# Mutating an antibody Fv against an enterococcal ArsC/Spx/MgsR family protein

The target, an ArsC/Spx/MgsR family protein (or one domain of it) from an unclassified Enterococcus: MLTVYSSQNCTSSIKTKRWLEKNNVDFIEKSIAPQSMKSKDIKLLLRMIEDGPSELLNIYYKNIYCEFINHLNINELKFFLNDKPYVIQTPILVDEFRIVTGYNEFELLRFLPKRIERFDLASI

The starting antibody Fv: VH: EVQLVESGGGLVQPGGSLRLSCAASEFTISSDLMSWVRQAPGKGLEWVSVIFFFNLTSYADSVKGRFTISRDSSKNTLYLQMNSLRAEDTAVYYCARDGYPTNFDYWGQGTLVTVSS VL: DIQMTQPPSPLFASVGDRVTITCRASQSIDDLLAWYQQKPGKAPKLLIYKASTLQSGVPSRFSGSGSETEFTLTISSLQPDDFATYYCQQMYALPLTFGQGTKVEIK

Computed backbone of the complex, before any changes:
Amino acid sequence: MLTVYSSQNCTSSIKTKRWLEKNNVDFIEKSIAPQSMKSKDIKLLLRMIEDGPSELLNIYYKNIYCEFINHLNINELKFFLNDKPYVIQTPILVDEFRIVTGYNEFELLRFLPKRIERFDLASI
Amino acid sequence: EVQLVESGGGLVQPGGSLRLSCAASEFTISSDLMSWVRQAPGKGLEWVSVIFFFNLTSYADSVKGRFTISRDSSKNTLYLQMNSLRAEDTAVYYCARDGYPTNFDYWGQGTLVTVSS
Amino acid sequence: DIQMTQPPSPLFASVGDRVTITCRASQSIDDLLAWYQQKPGKAPKLLIYKASTLQSGVPSRFSGSGSETEFTLTISSLQPDDFATYYCQQMYALPLTFGQGTKVEIK
């Protein structure tokens, strides 16, 4: 099940939700606000990212915070993101297979239902 | 209104040590980025050090290994411990609050450090 | 490190003049640039942040423009209070760096 973490008044979050709705992609929305991130959310996001928590940061904070945030333990990270939610690059799209940050129509195609094309190949 | 007041400057010999303090009011010093910025007499501004959440720190190369930034949340005070001082460390030292997107929106009045024989 | 370059000082001007101060970054810093005003014996004062956003309480005769590597501070009609030194500063990456400053002096 796709989860979309979004923030209020974020143009990219609005565009993403509209795109998903237009393409009939089901999702659960979670708002990012002060104190909104639970340990469960942090664990999910950490499982899906490859290069550390700095992948969750918007470009304006990434260069300054990168070295430090990547060395925080889970409780410290939870505290940081809940205290300063505006540092998070929204939207964050996550399911059991992948994570995408920000609005990117090319990356959003990856959340469309897979098509079964085996029958087409087999009948050739 | 946010106020920052530096203290602890003075005359010190090369190789000596000095600790600067910056008392903050109207905000909690532990919740924001805090920096030290210095200005040698007649010269421009030079960033010295920053402290982040969880007391994570970074330093300019010119002071790395000699200066230590810290804070005491119970006193709402930022510190700069300066060791192995050199003549080129002579400057007015400012503490400044830094927050995205406003950059350094509040500065103290500065405290003068003079390193001279 | 990101070098911030301002034109040589001083810049001579008269009250009422339109004054333009430039700042160049050695690499793209998006819009993460601030402008500060400093008078002798005083701490710097923030004027502009994010290249073009006016800080609260700053007179509207001050404006900022630019992005990436080229930035401009403009004073539309210079007032007596505006004779000071102006610094640009990037907030894109550590170490944080300032331009050398541009002093605006009376002609």

All structures and binding effects described here are computed, not measured. The prefixes H: and L: mark the antibody's heavy and light chains, each numbered sequentially, and unprefixed residues belong to the target.

The site combines helices and loops rich in aromatic side chains. Initially, H:Leu33 and the CDR-H2 residues H:Phe52, H:Phe53, H:Phe54 and H:Leu56 cover a largely helical patch including Tyr65, Phe68, Glu76, Phe79 and Phe80, with Lys84 alongside. CDR-H3 meets the loop residues Tyr60 and Tyr61, while the light chain contacts Tyr60, Asn63 and Ile64. Each trial is compared with the best design so far, called the parent.

## Trial 1: H:Phe52→Tyr, H:Phe53→Lys, H:Tyr100→Asp

This variant ranks far lower than the starting design, which remains the parent. H:Phe52 originally lies against Tyr65 and Phe68, H:Phe53 against Phe80 and Lys84, and H:Tyr100 against Tyr60 and Tyr61. The variant has no reliably predicted position on the target. Losing rings and placing a positive charge near Lys84 could both contribute.

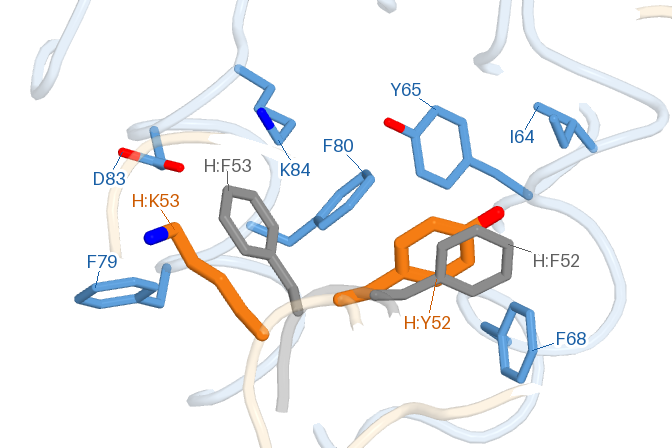
H:Phe52→Tyr and H:Phe53→Lys near Tyr65, Phe68, Phe80 and Lys84, with old side chains gray, new ones orange and target residues blue. Dashes in these pictures mark polar contacts in a single prediction; the text follows the consensus of the predictions, so the two can differ.

## Trial 2: H:Tyr100→His, L:Tyr92→Trp

The modelled interaction gets stronger, and this pair enters the parent. In CDR-H3, histidine replaces tyrosine's contacts at Tyr60 and Tyr61 with a hydrogen bond to Tyr61. In CDR-L3, the larger tryptophan keeps the Asn63 contact and also reaches Ile59. H:Pro101 now meets Tyr61, and L:Lys50 meets Tyr60. Either mutation, or both, may be responsible.

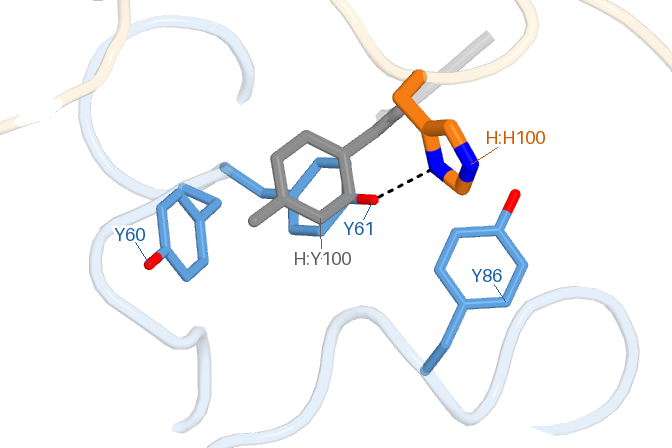
H:Tyr100→His beside Tyr60, Tyr61 and Tyr86.

## Trial 3: H:Leu56→Arg

This single CDR-H2 mutation is predicted to boost binding and is carried forward. Leucine touches only Phe68. Arginine preserves that contact while adding a hydrogen bond to the His71 backbone and a salt bridge with Glu76. It probably suits this spot because its long chain can lie along a ring while its charged tip reaches polar partners.

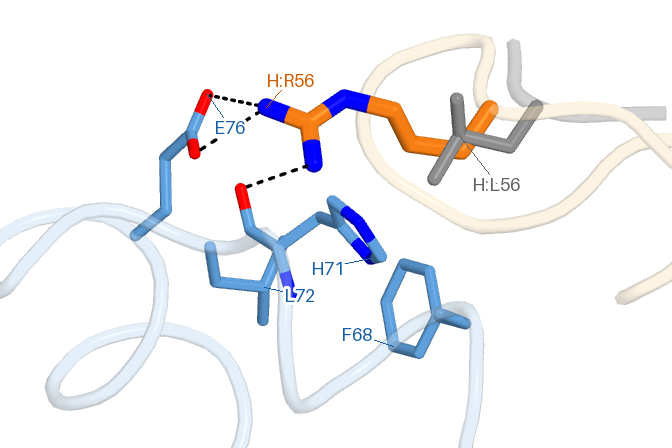
H:Leu56→Arg among Phe68, His71, Leu72 and Glu76.

## Trial 4: L:Met91→Asp

The variant ranks lower, so the parent keeps methionine. Both side chains merely graze Ile64 from CDR-L3. Elsewhere, H:His100 gains a hydrogen bond to the Tyr60 backbone but loses touch with Tyr86, and H:Phe53 parts from Asp83. These mixed changes do not clearly explain the decline.

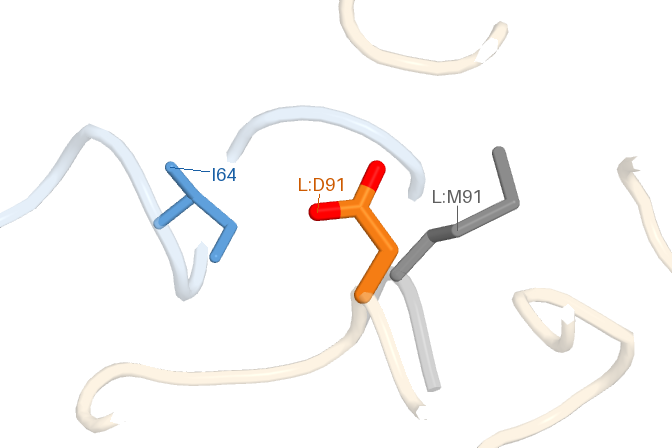
L:Met91→Asp near Ile64.

## Trial 5: H:Asp32→Tyr, H:Phe53→Glu, L:Leu33→Val

Together these mutations strengthen the modelled interaction and form the new parent. The salt bridge to Lys84 changes hands: H:Asp32 in CDR-H1 gives it up, and H:Glu53 takes it over. The glutamate loses phenylalanine's contacts with Phe79 and Asp83, but stays against Phe68 and Phe80 and hydrogen bonds to Tyr65. An acid may fit here because the aromatic patch borders a lysine, though the trial does not isolate it. Neither H:Tyr32 nor L:Val33 makes a lasting target contact.

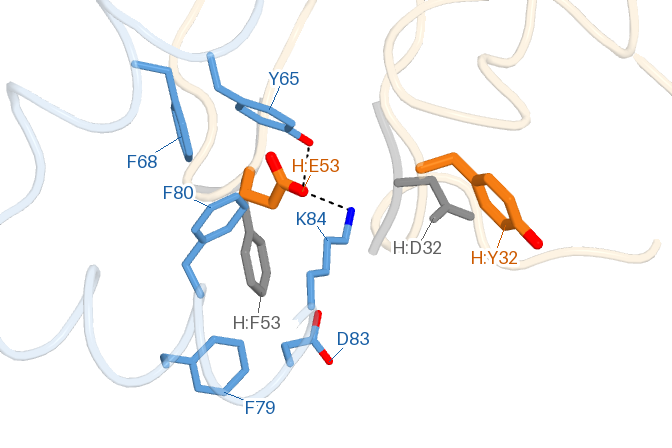
H:Phe53→Glu and H:Asp32→Tyr with Tyr65, Phe68, Phe80 and Lys84.

## Trial 6: H:Asn103→Gly, L:Asp30→Asn, L:Met91→Asp, L:Ala93→Ser

This combination ranks higher, and all four mutations are kept. None makes a substantial contact. H:Gly103 stays off the target, L:Asn30 loosens its predecessor's contact with Ile59, and L:Asp91 and L:Ser93 remain peripheral. Meanwhile, H:His100 settles against Tyr61, hydrogen bonding to the Tyr60 backbone and, through its own backbone, to Tyr61.

The benefit may therefore be indirect, arising from a better seated CDR-H3. L:Met91→Asp ranks lower alone in trial 4, so either its effect depends on context or the other mutations outweigh it.

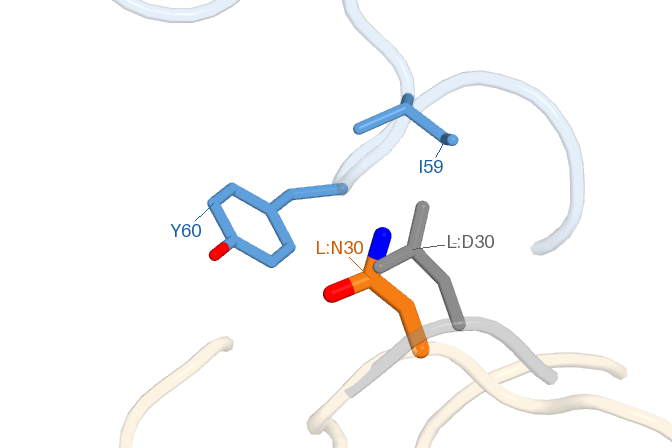
L:Asp30→Asn beside Ile59 and Tyr60.

## Trial 7: H:Leu33→Arg, L:Leu32→Tyr, L:Trp92→Phe

The modelled interaction gets much weaker, and the parent stands. H:Arg33 loses leucine's contact with Tyr65 and only brushes Ile64. L:Tyr32 still meets Tyr60, but the smaller L:Phe92 keeps Asn63 without reaching Ile59. The antibody shifts on the target, and H:His100 loses its hydrogen bonds to Tyr60 and Tyr61. Reduced nonpolar contact and the altered fit are plausible causes.

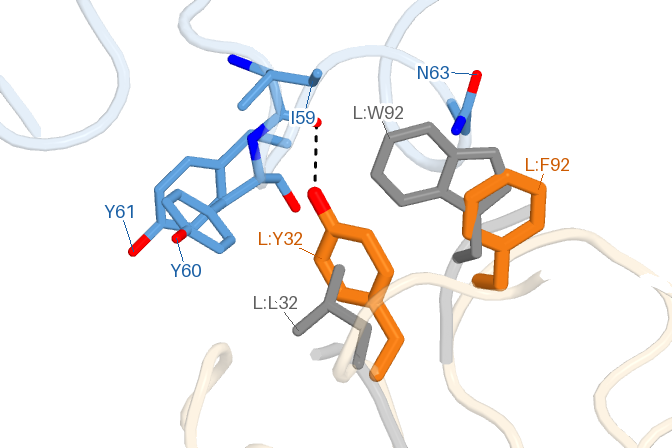
L:Trp92→Phe and L:Leu32→Tyr with Ile59, Tyr60, Tyr61 and Asn63.

## Trial 8: H:Ser58→Lys

Predicted binding is essentially unchanged, and serine stays. Serine has no persistent target contact, whereas lysine extends from CDR-H2 to form a salt bridge with Glu67. At the edge of an interface, such a pairing may only just repay the cost of displacing water and ordering a flexible side chain.

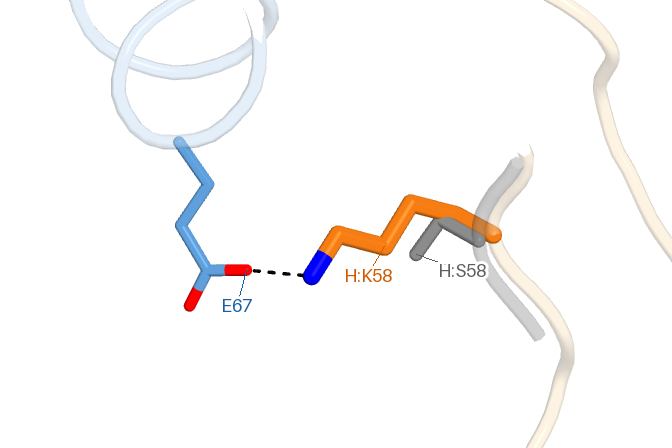
H:Ser58→Lys beside Glu67.

## Trial 9: H:Phe52→Leu, H:Arg56→His, L:Leu32→Phe, L:Asp91→Glu

These mutations are predicted to diminish binding sharply and are discarded. H:Leu52 retains Tyr65 but loses the ring's contacts with Ile64 and Phe68. H:His56 still touches Phe68, without arginine's bonds to His71 and Glu76. The light-chain replacements keep similar contacts, although nearby L:Asp31 lets go of Tyr60. The CDR-H2 losses offer the likeliest explanation, consistent with trial 3.

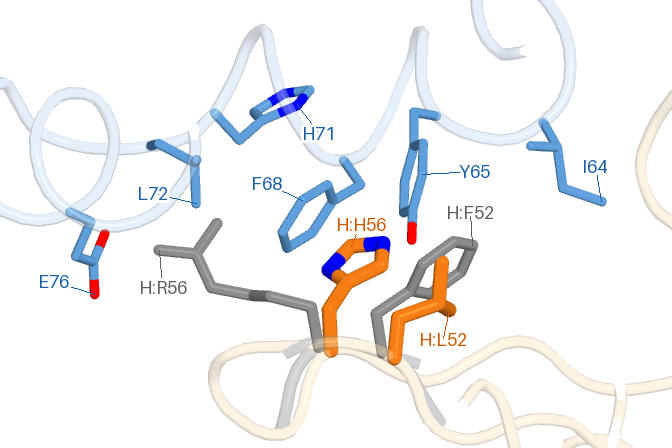
H:Arg56→His and H:Phe52→Leu with Ile64, Tyr65, Phe68, His71 and Glu76.

## Trial 10: H:Thr102→Asp, L:Thr53→Asn, L:Leu96→Tyr

The variant ranks about level with the parent and is not adopted. H:102 and L:53 make no sustained target contact before or after. In CDR-L3, L:Tyr96 rests against Ile64, which leucine only skims. H:Pro101 gains contact with Tyr61 while H:His100 loses its backbone hydrogen bond there, so gains and losses may cancel.

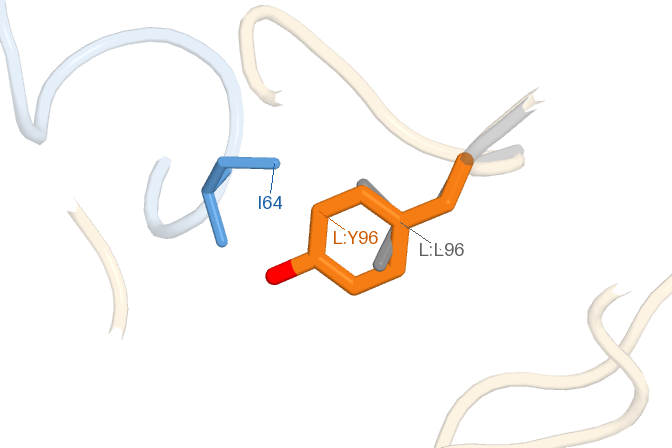
L:Leu96→Tyr beside Ile64.

## Trial 11: H:Glu53→Phe, H:Arg56→Leu, H:His100→Gly, L:Leu94→Phe

A much weaker modelled interaction leaves the parent in place. Restoring the original CDR-H2 residues maintains contact with the aromatic patch but removes the salt bridges to Lys84 and Glu76 and the His71 hydrogen bond. H:Gly100 gives up histidine's hold on Tyr60, Tyr61 and Ile64. L:Phe94 touches Ile64, as leucine does. Nonpolar contact apparently does not make up for the lost polar bonds.

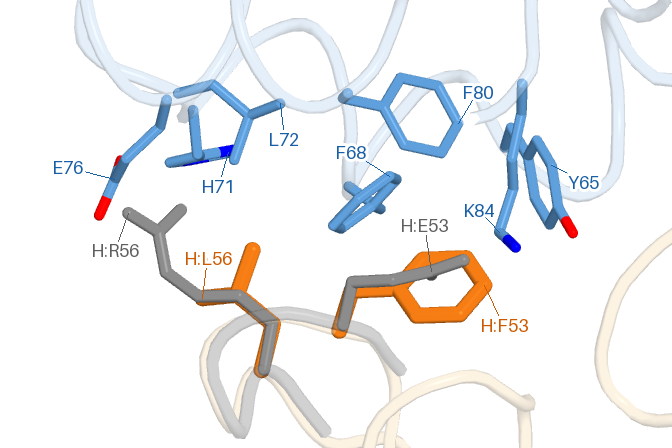
H:Glu53→Phe and H:Arg56→Leu with Phe68, His71, Glu76, Phe80 and Lys84.

## Trial 12: H:Thr102→Asp

On its own, this mutation leaves the ranking about the same, and the parent keeps threonine. Neither side chain engages the target. Neighbouring H:Pro101 gains contact with Tyr60 and Tyr61, with no evident benefit.

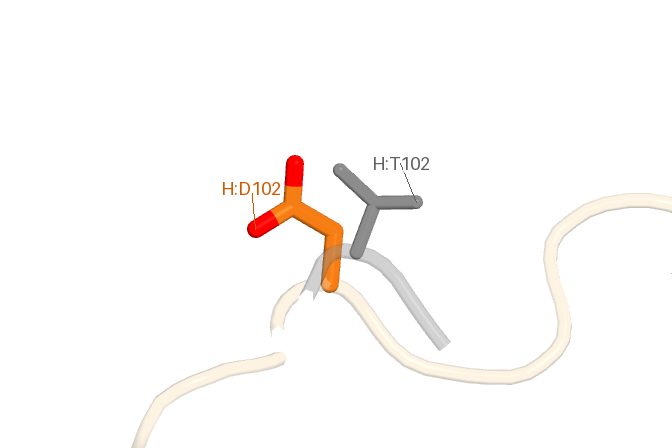
H:Thr102→Asp, with no target residue close enough to be drawn.

## Trial 13: H:Phe52→Lys, H:Phe54→His, L:Trp92→Ile

This variant ranks far below the parent and is dropped. In the parent, H:Phe52 spans Ile64, Tyr65 and Phe68, H:Phe54 nestles among Phe68, Leu72, Glu76, Phe79 and Phe80, and L:Trp92 covers Ile59 and Asn63. The variant's placement is too uncertain to assign new contacts. Replacing large hydrophobic rings with charged, polar or smaller groups probably removes too much buried surface.

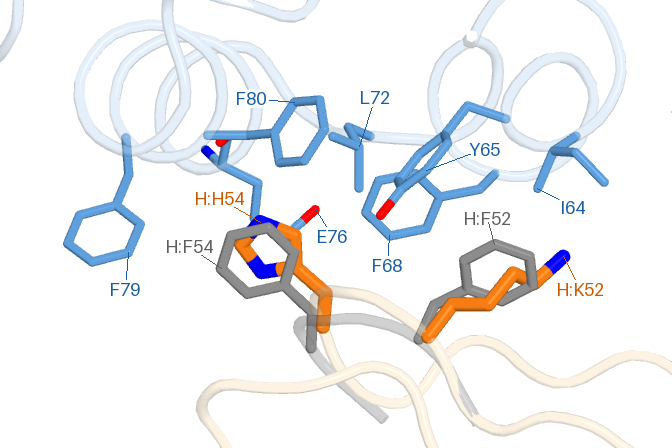
H:Phe54→His and H:Phe52→Lys overlaid on the parent's pose, near Tyr65, Phe68, Leu72, Phe79 and Phe80.

## Trial 14: H:Glu53→Tyr, H:Asn55→Gly, L:Asp31→Glu, L:Val33→Leu

Predicted binding is greatly diminished, and the parent is retained. Tyrosine cannot reproduce the H:Glu53 salt bridge with Lys84, and lengthening L:Asp31 may disturb its hydrogen bond to Tyr60. H:Asn55 and L:Val33 have no regular target contacts but could influence loop shape. No dependable binding arrangement emerges, so these explanations remain tentative.

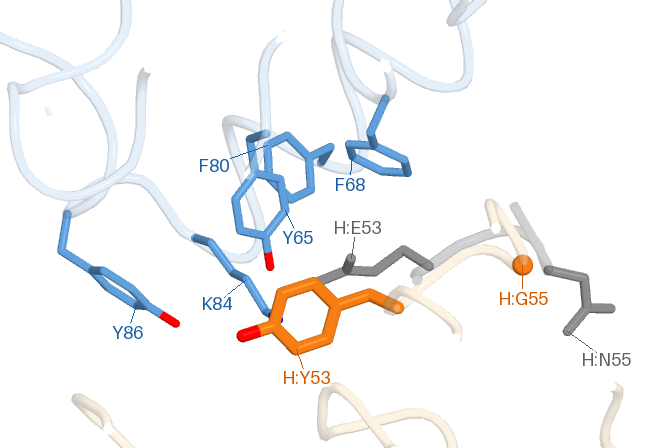
H:Glu53→Tyr and H:Asn55→Gly overlaid on the parent's pose, near Tyr65, Phe68, Phe80 and Lys84.

## The resulting design

The best design overall comes from trial 6 and incorporates the mutations of trials 2, 3 and 5. It ranks far higher than the start, with a confidently predicted interface.

Its sequence: VH: EVQLVESGGGLVQPGGSLRLSCAASEFTISSYLMSWVRQAPGKGLEWVSVIFEFNRTSYADSVKGRFTISRDSSKNTLYLQMNSLRAEDTAVYYCARDGHPTGFDYWGQGTLVTVSS VL: DIQMTQPPSPLFASVGDRVTITCRASQSINDLVAWYQQKPGKAPKLLIYKASTLQSGVPSRFSGSGSETEFTLTISSLQPDDFATYYCQQDWSLPLTFGQGTKVEIK

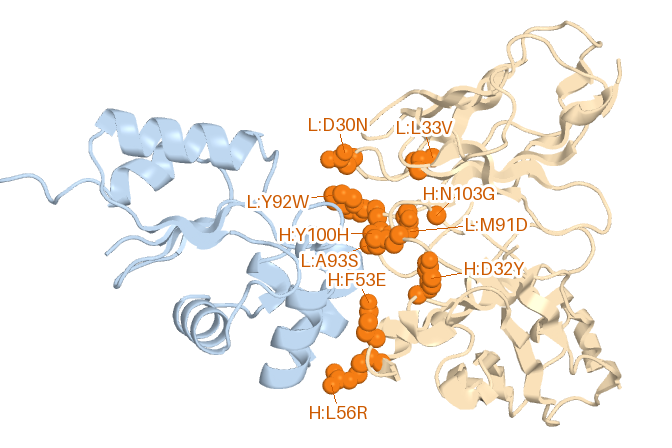
The final complex, with the target pale blue, the antibody pale orange and side chains that differ from the start as orange spheres.

## What this target wants from a binder

The predictions favor a hydrophobic core with well-placed charges at its rim. H:Phe52 and H:Phe54 cover the patch around Tyr65, Phe68, Phe79 and Phe80, supported by H:Leu33 on Tyr65 and L:Leu94 on Ile64. Beside this core, they favor a long basic side chain at H:56 for Glu76 and the His71 backbone, and an acid at H:53 for Lys84. Arginine at H:56 is the only gain isolated by a single mutation.

At the Tyr60–Tyr61 loop, the favored arrangement has a hydrogen-bonding histidine at H:100, with L:Asp31, L:Leu32 and L:Lys50 around Tyr60. A large ring at L:92 bridges Ile59 and Asn63.

The predictions argue against shrinking the core rings, putting charges at H:33 or H:52, or removing the rim salt bridges, although this evidence comes mostly from combined mutations. Extra contacts at Glu67 or Ile64 bring no clear predicted gain.